The target was the Myb/SANT-like domain-containing protein of Corchorus olitorius.

Target sequence: MVLWSNDEEQVLLECLLSVPRVGEGYGSGWIQRVESMFNTRVPGKNPGQVGIFCKLRNMKREYGSGHLNNKPLRNIQLLGQLCRSMD

Starting nanobody, numbered sequentially along the chain: DVQLVESGGGLVQPGGSLRLSCAASGRITRDTPMGWFRQAPGKAREFVVAIAGGLGAIDAVSLEGRFTISRDNAKNTVYLQINSLRPEDTAVYYCASSTSDDLSGIRTPGFYDYWGQGTLVTVSS

Folding the sequences together gives this model.
Amino acid sequence: MVLWSNDEEQVLLECLLSVPRVGEGYGSGWIQRVESMFNTRVPGKNPGQVGIFCKLRNMKREYGSGHLNNKPLRNIQLLGQLCRSMD
Amino acid sequence: DVQLVESGGGLVQPGGSLRLSCAASGRITRDTPMGWFRQAPGKAREFVVAIAGGLGAIDAVSLEGRFTISRDNAKNTVYLQINSLRPEDTAVYYCASSTSDDLSGIRTPGFYDYWGQGTLVTVSS
Repeated sequence: MVLWSNDEEQVLLECLLSVPRVGEGYGSGWIQRVESMFNTRVPGKNPGQVGIFCKLRNMKREYGSGHLNNKPLRNIQLLGQLCRSMD
Repeated sequence: DVQLVESGGGLVQPGGSLRLSCAASGRITRDTPMGWFRQAPGKAREFVVAIAGGLGAIDAVSLEGRFTISRDNAKNTVYLQINSLRPEDTAVYYCASSTSDDLSGIRTPGFYDYWGQGTLVTVSS
């Protein structure tokens, strides 16, 4: 189990929000771009593309289920932006 | 139980394009992991691309973005668009789905619980 801090989660969400949407999703290469930006901002964690994909899915599920206790308000707001746009 | 039926395979020339379809018998949702794999003669089944969790696609590192997955939930169908076809793309293409909540294996065949019969794509040399 890979542990993520609130700061690492915030960085990941910011990286995804900076990627242009294409229709209801993201364009080709989006996961590679998110991985590159994340590794630059959080050197040494190295979650990999699958790790990032899994973490984003889990955060989206936590938002949809309302299990957001102990999450900073900023991260809840970022998740709200992402989940509404992904709808 | 989900049954998956691929279609759209055939013989194409290099540089061409092809769209494969995968009709599902059970309901699939935006969160259902769906993937495409391929198997050339004498080779292991190879991950191509998947979609899950209402996110964008996650593709194989080596495929240069030539493979695009899409989902039409109204038709209960997943598509694979293959562009700029090359002879090395010749393979049987398989659609697959998973019931797992843990996406860590999304690029591996063992993650997927249901498989179609496959559709053959042949790219002339």

All structures and binding outcomes here were computed predictions, and none was measured in an experiment.

## Trial 1: positions 58 and 101

I'd call Ile58 to Gln with Asp101 to Glu a heavy loser for predicted binding. In the parent (the best design so far, here the starting nanobody), Ile58 lay against the target's Gln49, Val50 and Phe53, while Asp101 formed salt bridges with target Arg57 and Arg61. The variant could not be placed reliably and was dropped. Glutamine may have been too polar for that patch, or glutamate too long for the same charge pairing.

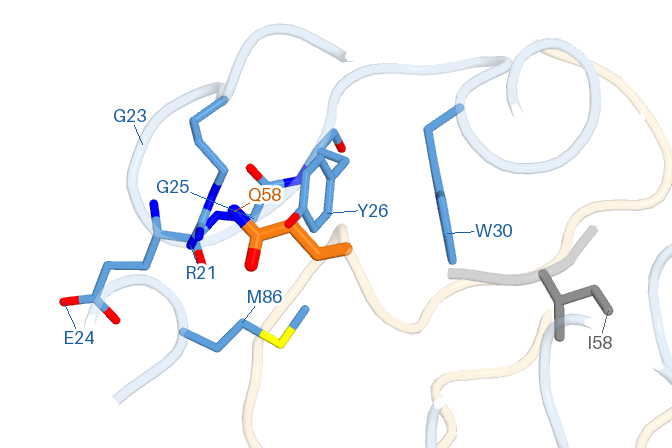
Ile58 to Gln, laid onto the parent's pose, with the old side chain gray, the new one orange and target residues, including Tyr26, Trp30 and Met86, blue. Dashes in these pictures mark polar contacts in a single prediction; the text follows the consensus of the predictions, so the two can differ.

## Trial 2: positions 53, 59 and 107

The variant with Gly53 to Tyr, Asp59 to Gly and Arg107 to Lys was predicted to bind far less strongly than the parent. The original residues had hydrogen-bonded to target Lys60, Gln32 and Gln49 respectively, Gly53 through its backbone. No dependable pose emerged, so disruption of those bonds was only a plausible explanation. The parent stayed.

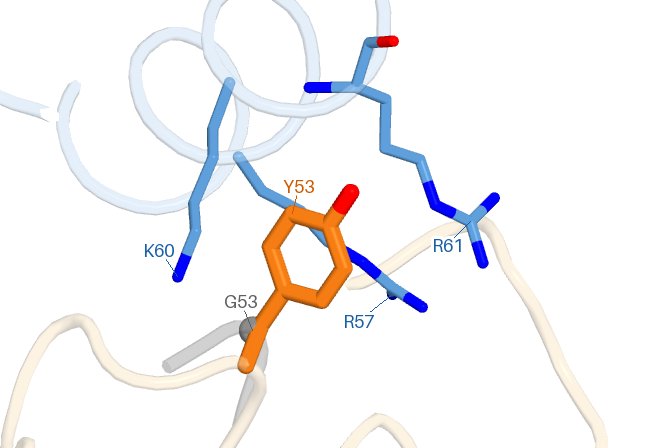
Gly53 to Tyr beside target Arg57, Lys60 and Arg61.

## Trial 3: positions 55 and 103

With Leu55 to Phe and Leu103 to Phe in place, the parent was outperformed in predicted binding, and both edits were carried forward. Phe55 kept the leucine's contacts with target Phe53, Leu56, Arg57 and Met86 and also reached Trp30. Phe103 rested on target Phe53 and Arg57 as its predecessor had, and binder Asp31 gained a salt bridge to target Lys60. A broad aromatic ring may have filled the mostly hydrophobic site around position 55 better, although the edits could not be credited separately.

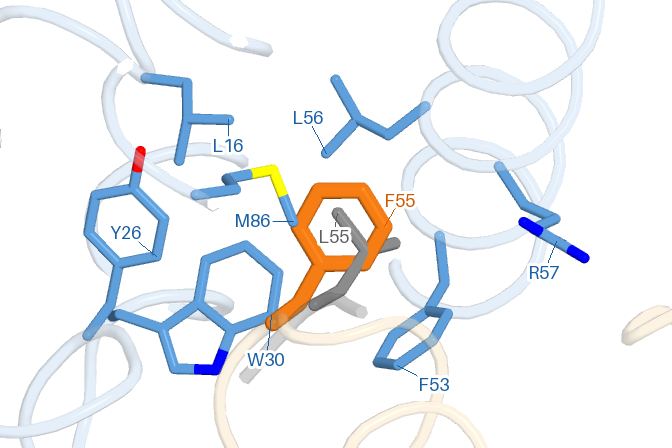
Leu55 to Phe among target Trp30, Phe53, Leu56, Arg57 and Met86.

## Trial 4: positions 58, 103 and 107

I'd call Ile58 to Arg, Phe103 to Asn and Arg107 to His a large predicted loss, and they were discarded. Ile58 and Phe103 had both touched target Phe53, and Arg107 had hydrogen-bonded to target Gln49. The new contacts were uncertain, but charged and polar replacements probably made poor partners for that hydrophobic surface.

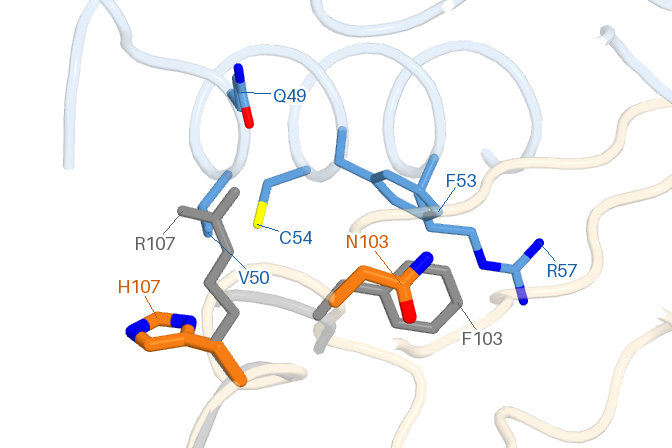
Phe103 to Asn and Arg107 to His, laid onto the parent's pose near target Gln49, Val50 and Phe53.

## Trial 5: positions 54 and 58

For Gly54 to Trp with Ile58 to Leu, modelled binding was far weaker, so the parent stood. Trp54 settled against target Lys60, Leu82 and Met86, where glycine had made little contact. Leu58 kept target Phe53 but exchanged Gln49 and Val50 for Ile31. Binder Asp31 and Gly53 lost their polar links to target Lys60, as did binder Arg30 to target Met86. The added packing apparently did not make up for what was lost.

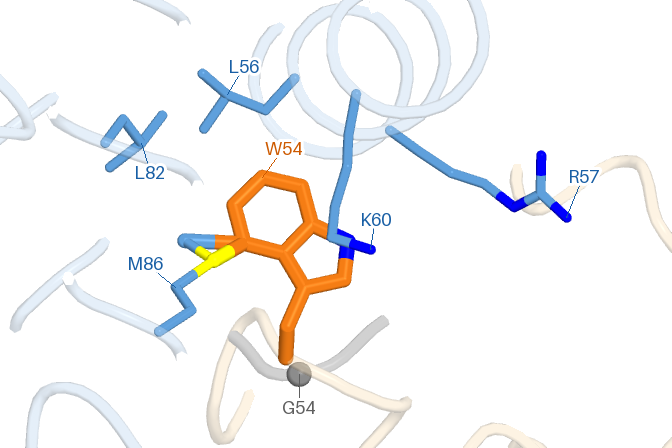
Gly54 to Trp beside target Lys60, Leu82 and Met86.

## Trial 6: positions 58 and 107

Once Ile58 to Met and Arg107 to Trp were made, the parent remained by far the better predicted binder. Both original residues had contacted target Gln49 and Val50, and the variant had no trustworthy placement. Methionine is hydrophobic but lacks isoleucine's branch, and tryptophan lacks arginine's flexible reach, so either might have spoiled the fit.

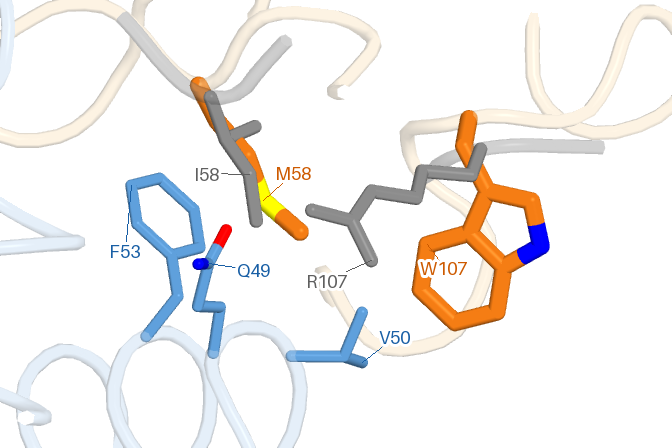
Ile58 to Met and Arg107 to Trp near target Gln49, Val50 and Phe53.

## Trial 7: positions 30, 52 and 103

I'd call Arg30 to Ser, Ala52 to Ile and Phe103 to Leu a loser by a wide predicted margin, and none was kept. Ser30 gave up the hydrogen bond to the backbone of target Met86. Ile52 added target Arg57 to its Phe53 contact, whereas Leu103 held Arg57 but lost Phe53. The binder's backbone gained bonds to target Arg21 and Tyr26 and lost its bond to Lys60. These mixed changes did not clearly explain so large a drop.

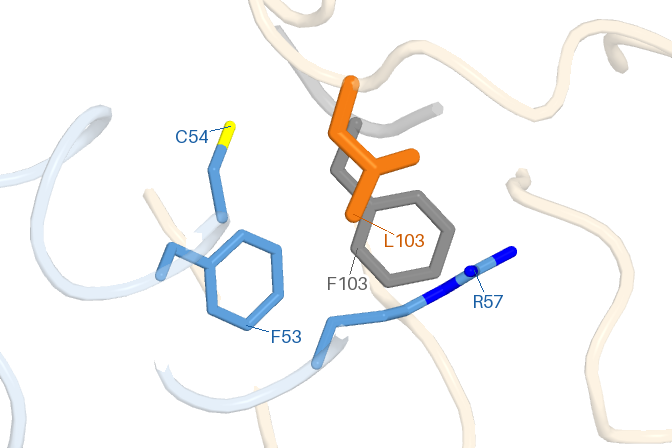
Phe103 to Leu beside target Phe53, Cys54 and Arg57.

## Trial 8: positions 30, 101 and 107

The variant carrying Arg30 to Asn, Asp101 to Tyr and Arg107 to Asn was expected to bind far more weakly and was set aside. Asn30 bonded to target Glu24 in place of Met86. Tyr101 leaned on target Arg57 without aspartate's salt bridges to Arg57 and Arg61, and Asn107 kept target Val50 but lost the Gln49 hydrogen bond. Binder Phe103 gained contact with target Cys54, which seemingly could not offset the missing charge pairing and reach.

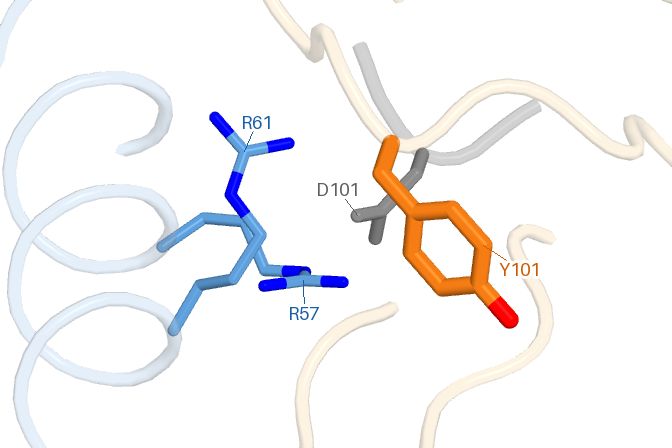
Asp101 to Tyr beside target Arg57 and Arg61.

## Trial 9: positions 59 and 103

After Asp59 to Leu and Phe103 to Tyr, the parent stayed far ahead in predicted binding. Leucine's side chain could not reproduce the hydrogen bond from Asp59 to target Gln32, and tyrosine added a hydroxyl to a ring that had sat against target Phe53 and Arg57. Either could have mattered, but the modelled complex was too uncertain to say.

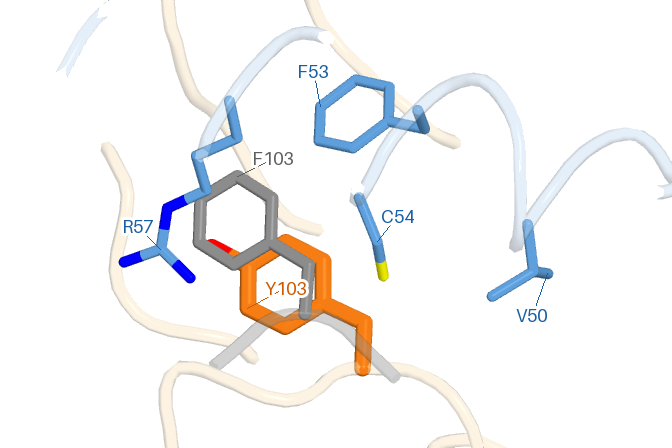
Phe103 to Tyr near target Val50, Phe53, Cys54 and Arg57.

## Trial 10: positions 55, 101 and 107

I'd call Phe55 to Ile, Asp101 to Gly and Arg107 to Asn a loser for predicted binding, though a milder one than the earlier losers. Ile55 gained a backbone hydrogen bond with target Tyr26 but lost Trp30 and Met86. Gly101 offered a backbone bond to target Arg57 instead of salt bridges, and Asn107 no longer bonded to target Gln49. Elsewhere, binder Ile58 and Ile106 gained packing while Arg30 and Asp31 lost polar links. The smaller side chains probably gave up more than was recovered, and the parent stayed.

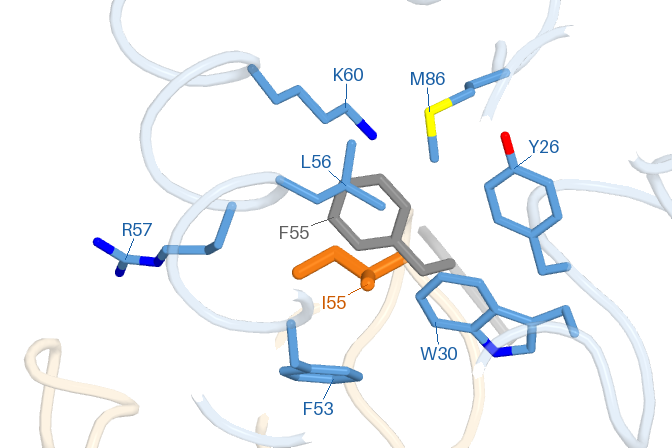
Phe55 to Ile among target Tyr26, Trp30, Phe53, Leu56 and Met86.

## Trial 11: positions 52 and 106

For Ala52 to Lys with Ile106 to Arg, computed binding fell far below the parent's, and neither edit was kept. Ala52 had sat against target Phe53, while Ile106 had only grazed target Val50. No reliable pose was found. One possible cause was lysine's positive charge, which would be unwelcome near target Arg57.

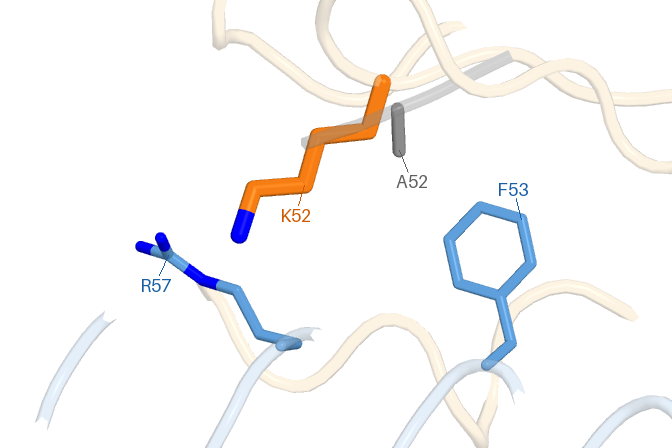
Ala52 to Lys, laid onto the parent's pose beside target Phe53 and Arg57.

## Trial 12: positions 30 and 57

With Arg30 to Lys and Ala57 to Val introduced, the parent remained much the stronger predicted binder. Arg30 had bonded to the backbone of target Met86, and the backbone of Ala57 to target Trp30. A branched side chain can disturb a backbone bond by crowding its loop, but without a credible pose that remained conjecture.

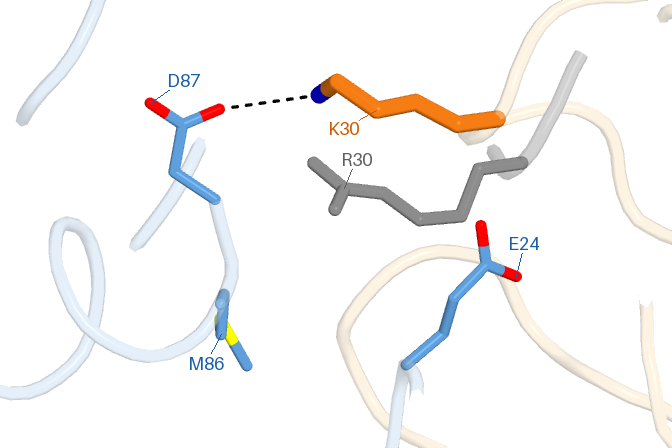
Arg30 to Lys near target Glu24, Met86 and Asp87.

## Trial 13: positions 52, 59 and 103

I'd call Ala52 to Phe, Asp59 to Thr and Phe103 to Trp a severe predicted loss, which left the parent unchanged. Ala52 and Phe103 had shared target Phe53, so enlarging both may have crowded it. Threonine might also have missed aspartate's bond to target Gln32. The variant's placement was too doubtful to check either idea.

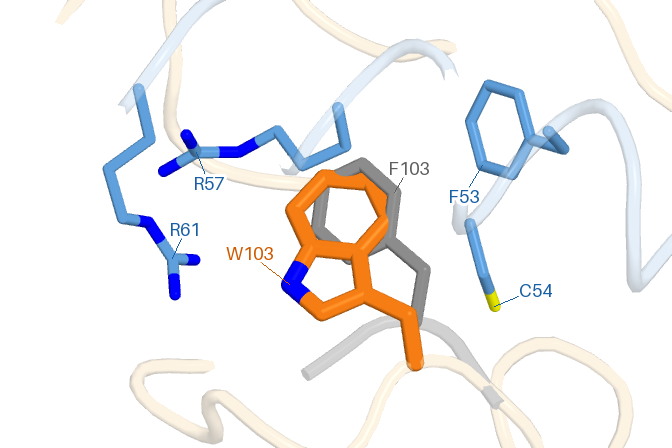
Phe103 to Trp near target Phe53, Cys54, Arg57 and Arg61.

## Trial 14: positions 54 and 58

The variant with Gly54 to Arg and Ile58 to Leu was predicted to bind far less strongly and was dropped. Its contacts could not be established. Arginine may have been repelled by target Lys60, which glycine had only brushed. Leu58 had also featured in trial 5, which suggested, without proving, that isoleucine's shape mattered against target Gln49, Val50 and Phe53.

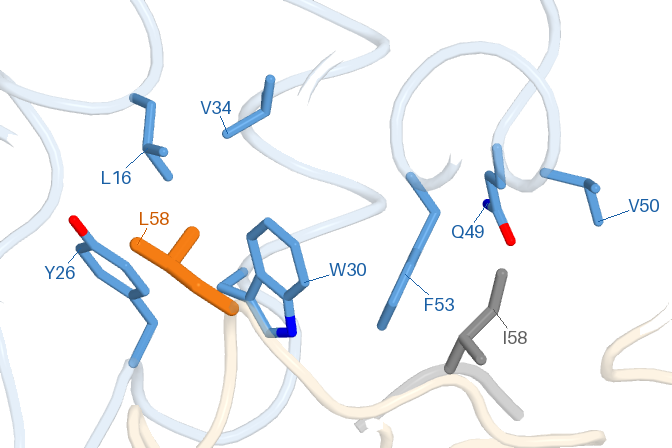
Ile58 to Leu, laid onto the parent's pose with target Trp30, Gln49, Val50 and Phe53.

## Trial 15: positions 56 and 58

Once Gly56 to Lys and Ile58 to Pro went in, the parent kept a large lead in predicted binding. Gly56 had lightly touched target Tyr26, Trp30 and Phe53, an aromatic setting that probably suited lysine poorly. Proline would restrict the backbone as well as replace isoleucine's packing side chain. No convincing complex was obtained to confirm this.

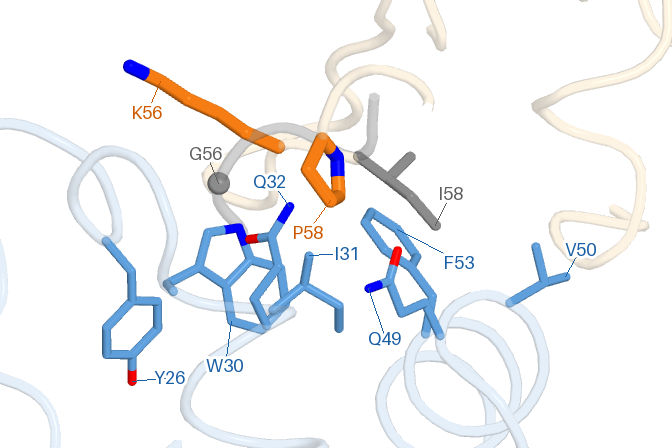
Gly56 to Lys and Ile58 to Pro, laid onto the parent's pose near target Tyr26, Trp30, Val50 and Phe53.

## Trial 16: positions 55, 58 and 106

I'd call Phe55 to Tyr, Ile58 to Thr and Ile106 to Lys a heavy loser for modelled binding, and the parent was retained. Phe55 and Ile58 had covered the hydrophobic surface around target Phe53, with Ile106 just reaching target Val50. Each edit added polarity, which is costly to bury without a partner. That was a reasonable explanation, though the new pose was unresolved.

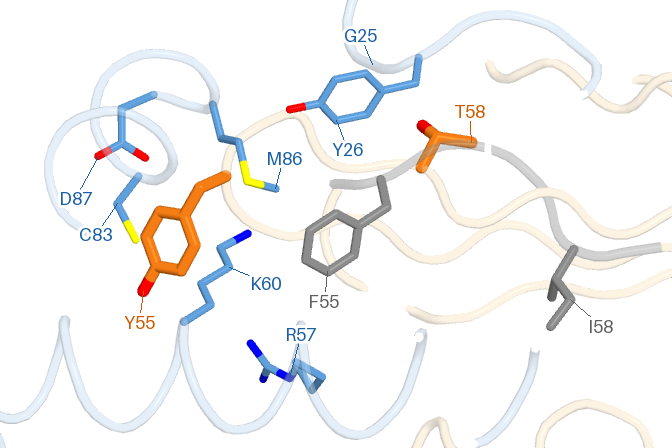
Phe55 to Tyr and Ile58 to Thr, laid onto the parent's pose with target Tyr26, Arg57, Lys60 and Met86.

## Trial 17: positions 56, 103 and 107

For Gly56 to Pro, Phe103 to Val and Arg107 to Met, predicted binding was far weaker, and the set was discarded. Proline may have distorted the loop beside target Tyr26 and Trp30, valine shrank a side chain lying on target Phe53 and Arg57, and methionine lacked arginine's hydrogen-bond donors for target Gln49. With no secure pose and several edits together, none could be singled out.

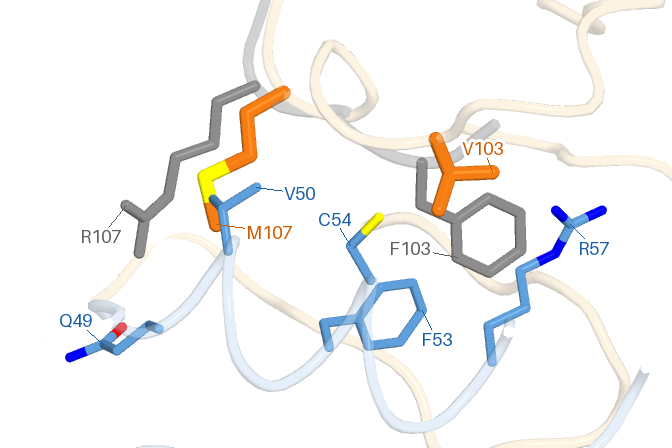
Phe103 to Val and Arg107 to Met near target Gln49, Val50, Phe53 and Arg57.

## Trial 18: positions 103 and 104

With Phe103 to Val and Ser104 to Thr in place, the parent was surpassed as a predicted binder, and both edits were carried forward. Val103 kept target Phe53 and Arg57 and added Cys54, while Thr104, like serine, only skimmed target Val50 and Cys54. Binder Asp31 and Ala52 gained backbone hydrogen bonds to target Arg57, although binder Arg30, Asp31 and Phe55 lost their respective links to target Met86, Lys60 and Trp30.

The pair may have let the loops settle more closely around target Arg57. Since Val103 was acceptable here, the loss in trial 17 more likely arose from the edits that accompanied it.

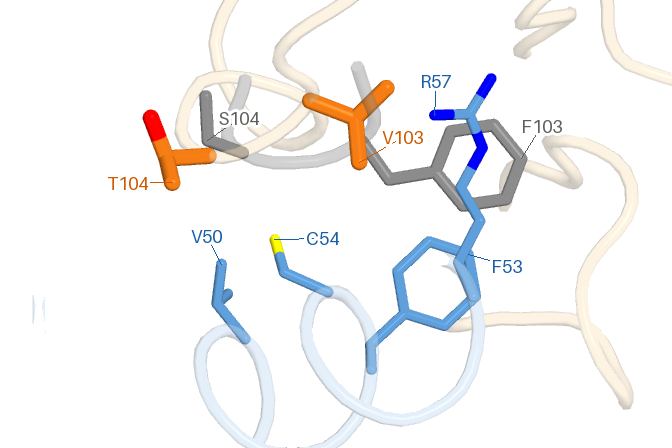
Phe103 to Val and Ser104 to Thr beside target Val50, Phe53, Cys54 and Arg57.

## Trial 19: positions 33, 52 and 54

I'd call Pro33 to Ile, Ala52 to Asp and Gly54 to Trp a winner for predicted binding, and all were kept. Ile33 pressed against target Phe53 and Arg57, where proline had scarcely reached Arg57. Asp52 retained target Phe53 and formed a salt bridge with Arg57 in place of alanine's packing and backbone bond. Trp54 traded a backbone bond to target Lys60 for packing against Lys60 and Met86.

Binder Phe55 regained target Trp30 and bonded to the Tyr26 backbone while leaving Leu82 and Cys83. Binder Ile58 lost target Val50, and binder Arg30 approached the like charge of target Arg21. The new packing and salt bridge plausibly outweighed these costs. Trp54 had belonged to a losing variant in trial 5, so its own contribution remained unclear.

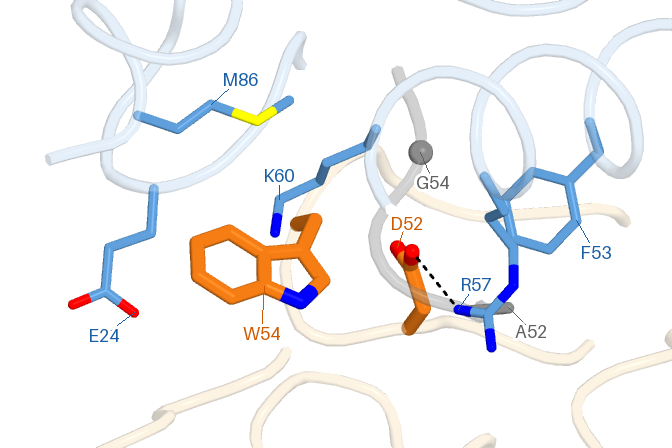
Gly54 to Trp and Ala52 to Asp, with the earlier binder laid onto the variant's pose near target Phe53, Arg57, Lys60 and Met86.

## The final design

The trial 19 variant was the best overall and was predicted to bind far better than the start. Its net edits were Pro33 to Ile, Ala52 to Asp, Gly54 to Trp, Leu55 to Phe, Leu103 to Val and Ser104 to Thr, and its interface was modelled with confidence.

Final sequence: DVQLVESGGGLVQPGGSLRLSCAASGRITRDTIMGWFRQAPGKAREFVVAIDGWFGAIDAVSLEGRFTISRDNAKNTVYLQINSLRPEDTAVYYCASSTSDDVTGIRTPGFYDYWGQGTLVTVSS

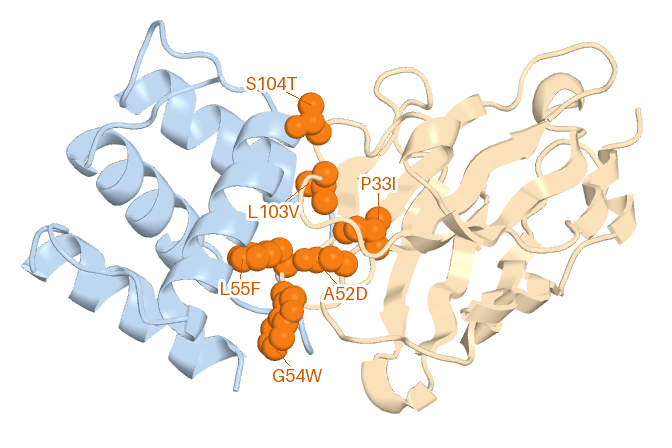
The whole final complex, with the target pale blue, the binder pale orange and side chains that differ from the start as orange spheres.

## What the predictions favored

The predictions favored hydrophobic packing around the target helix bearing Phe53 and Arg57. On the binder, this meant phenylalanine at 55, reaching target Leu16, Trp30, Leu56 and Met86, and branched side chains at 33, 58 and 103 around target Phe53. Tryptophan at 54 extended the packing over target Lys60 and Met86 in the final combination. Bulk alone was a poor guide, since the best design had a small valine at 103.

They also favored acidic residues opposite the target's arginines, with binder Asp52 finally paired to Arg57 and Asp101 to Arg61. Hydrogen bonds ran from binder Asp59, Arg107 and framework Asn73 to target Gln32, Gln49 and Glu24 respectively, and from the binder's backbone at 55 and 57 to target Tyr26 and Trp30.

The changes to avoid in the binder were replacing Gly56, Ile58, Asp59, Asp101 or Arg107, adding positive charge at 52, 54 or 106, and putting polar groups at 55 or 103. Every variant that did so had weaker predicted binding. Because each trial combined edits, these preferences were inferred from combinations, and none was established for a single residue.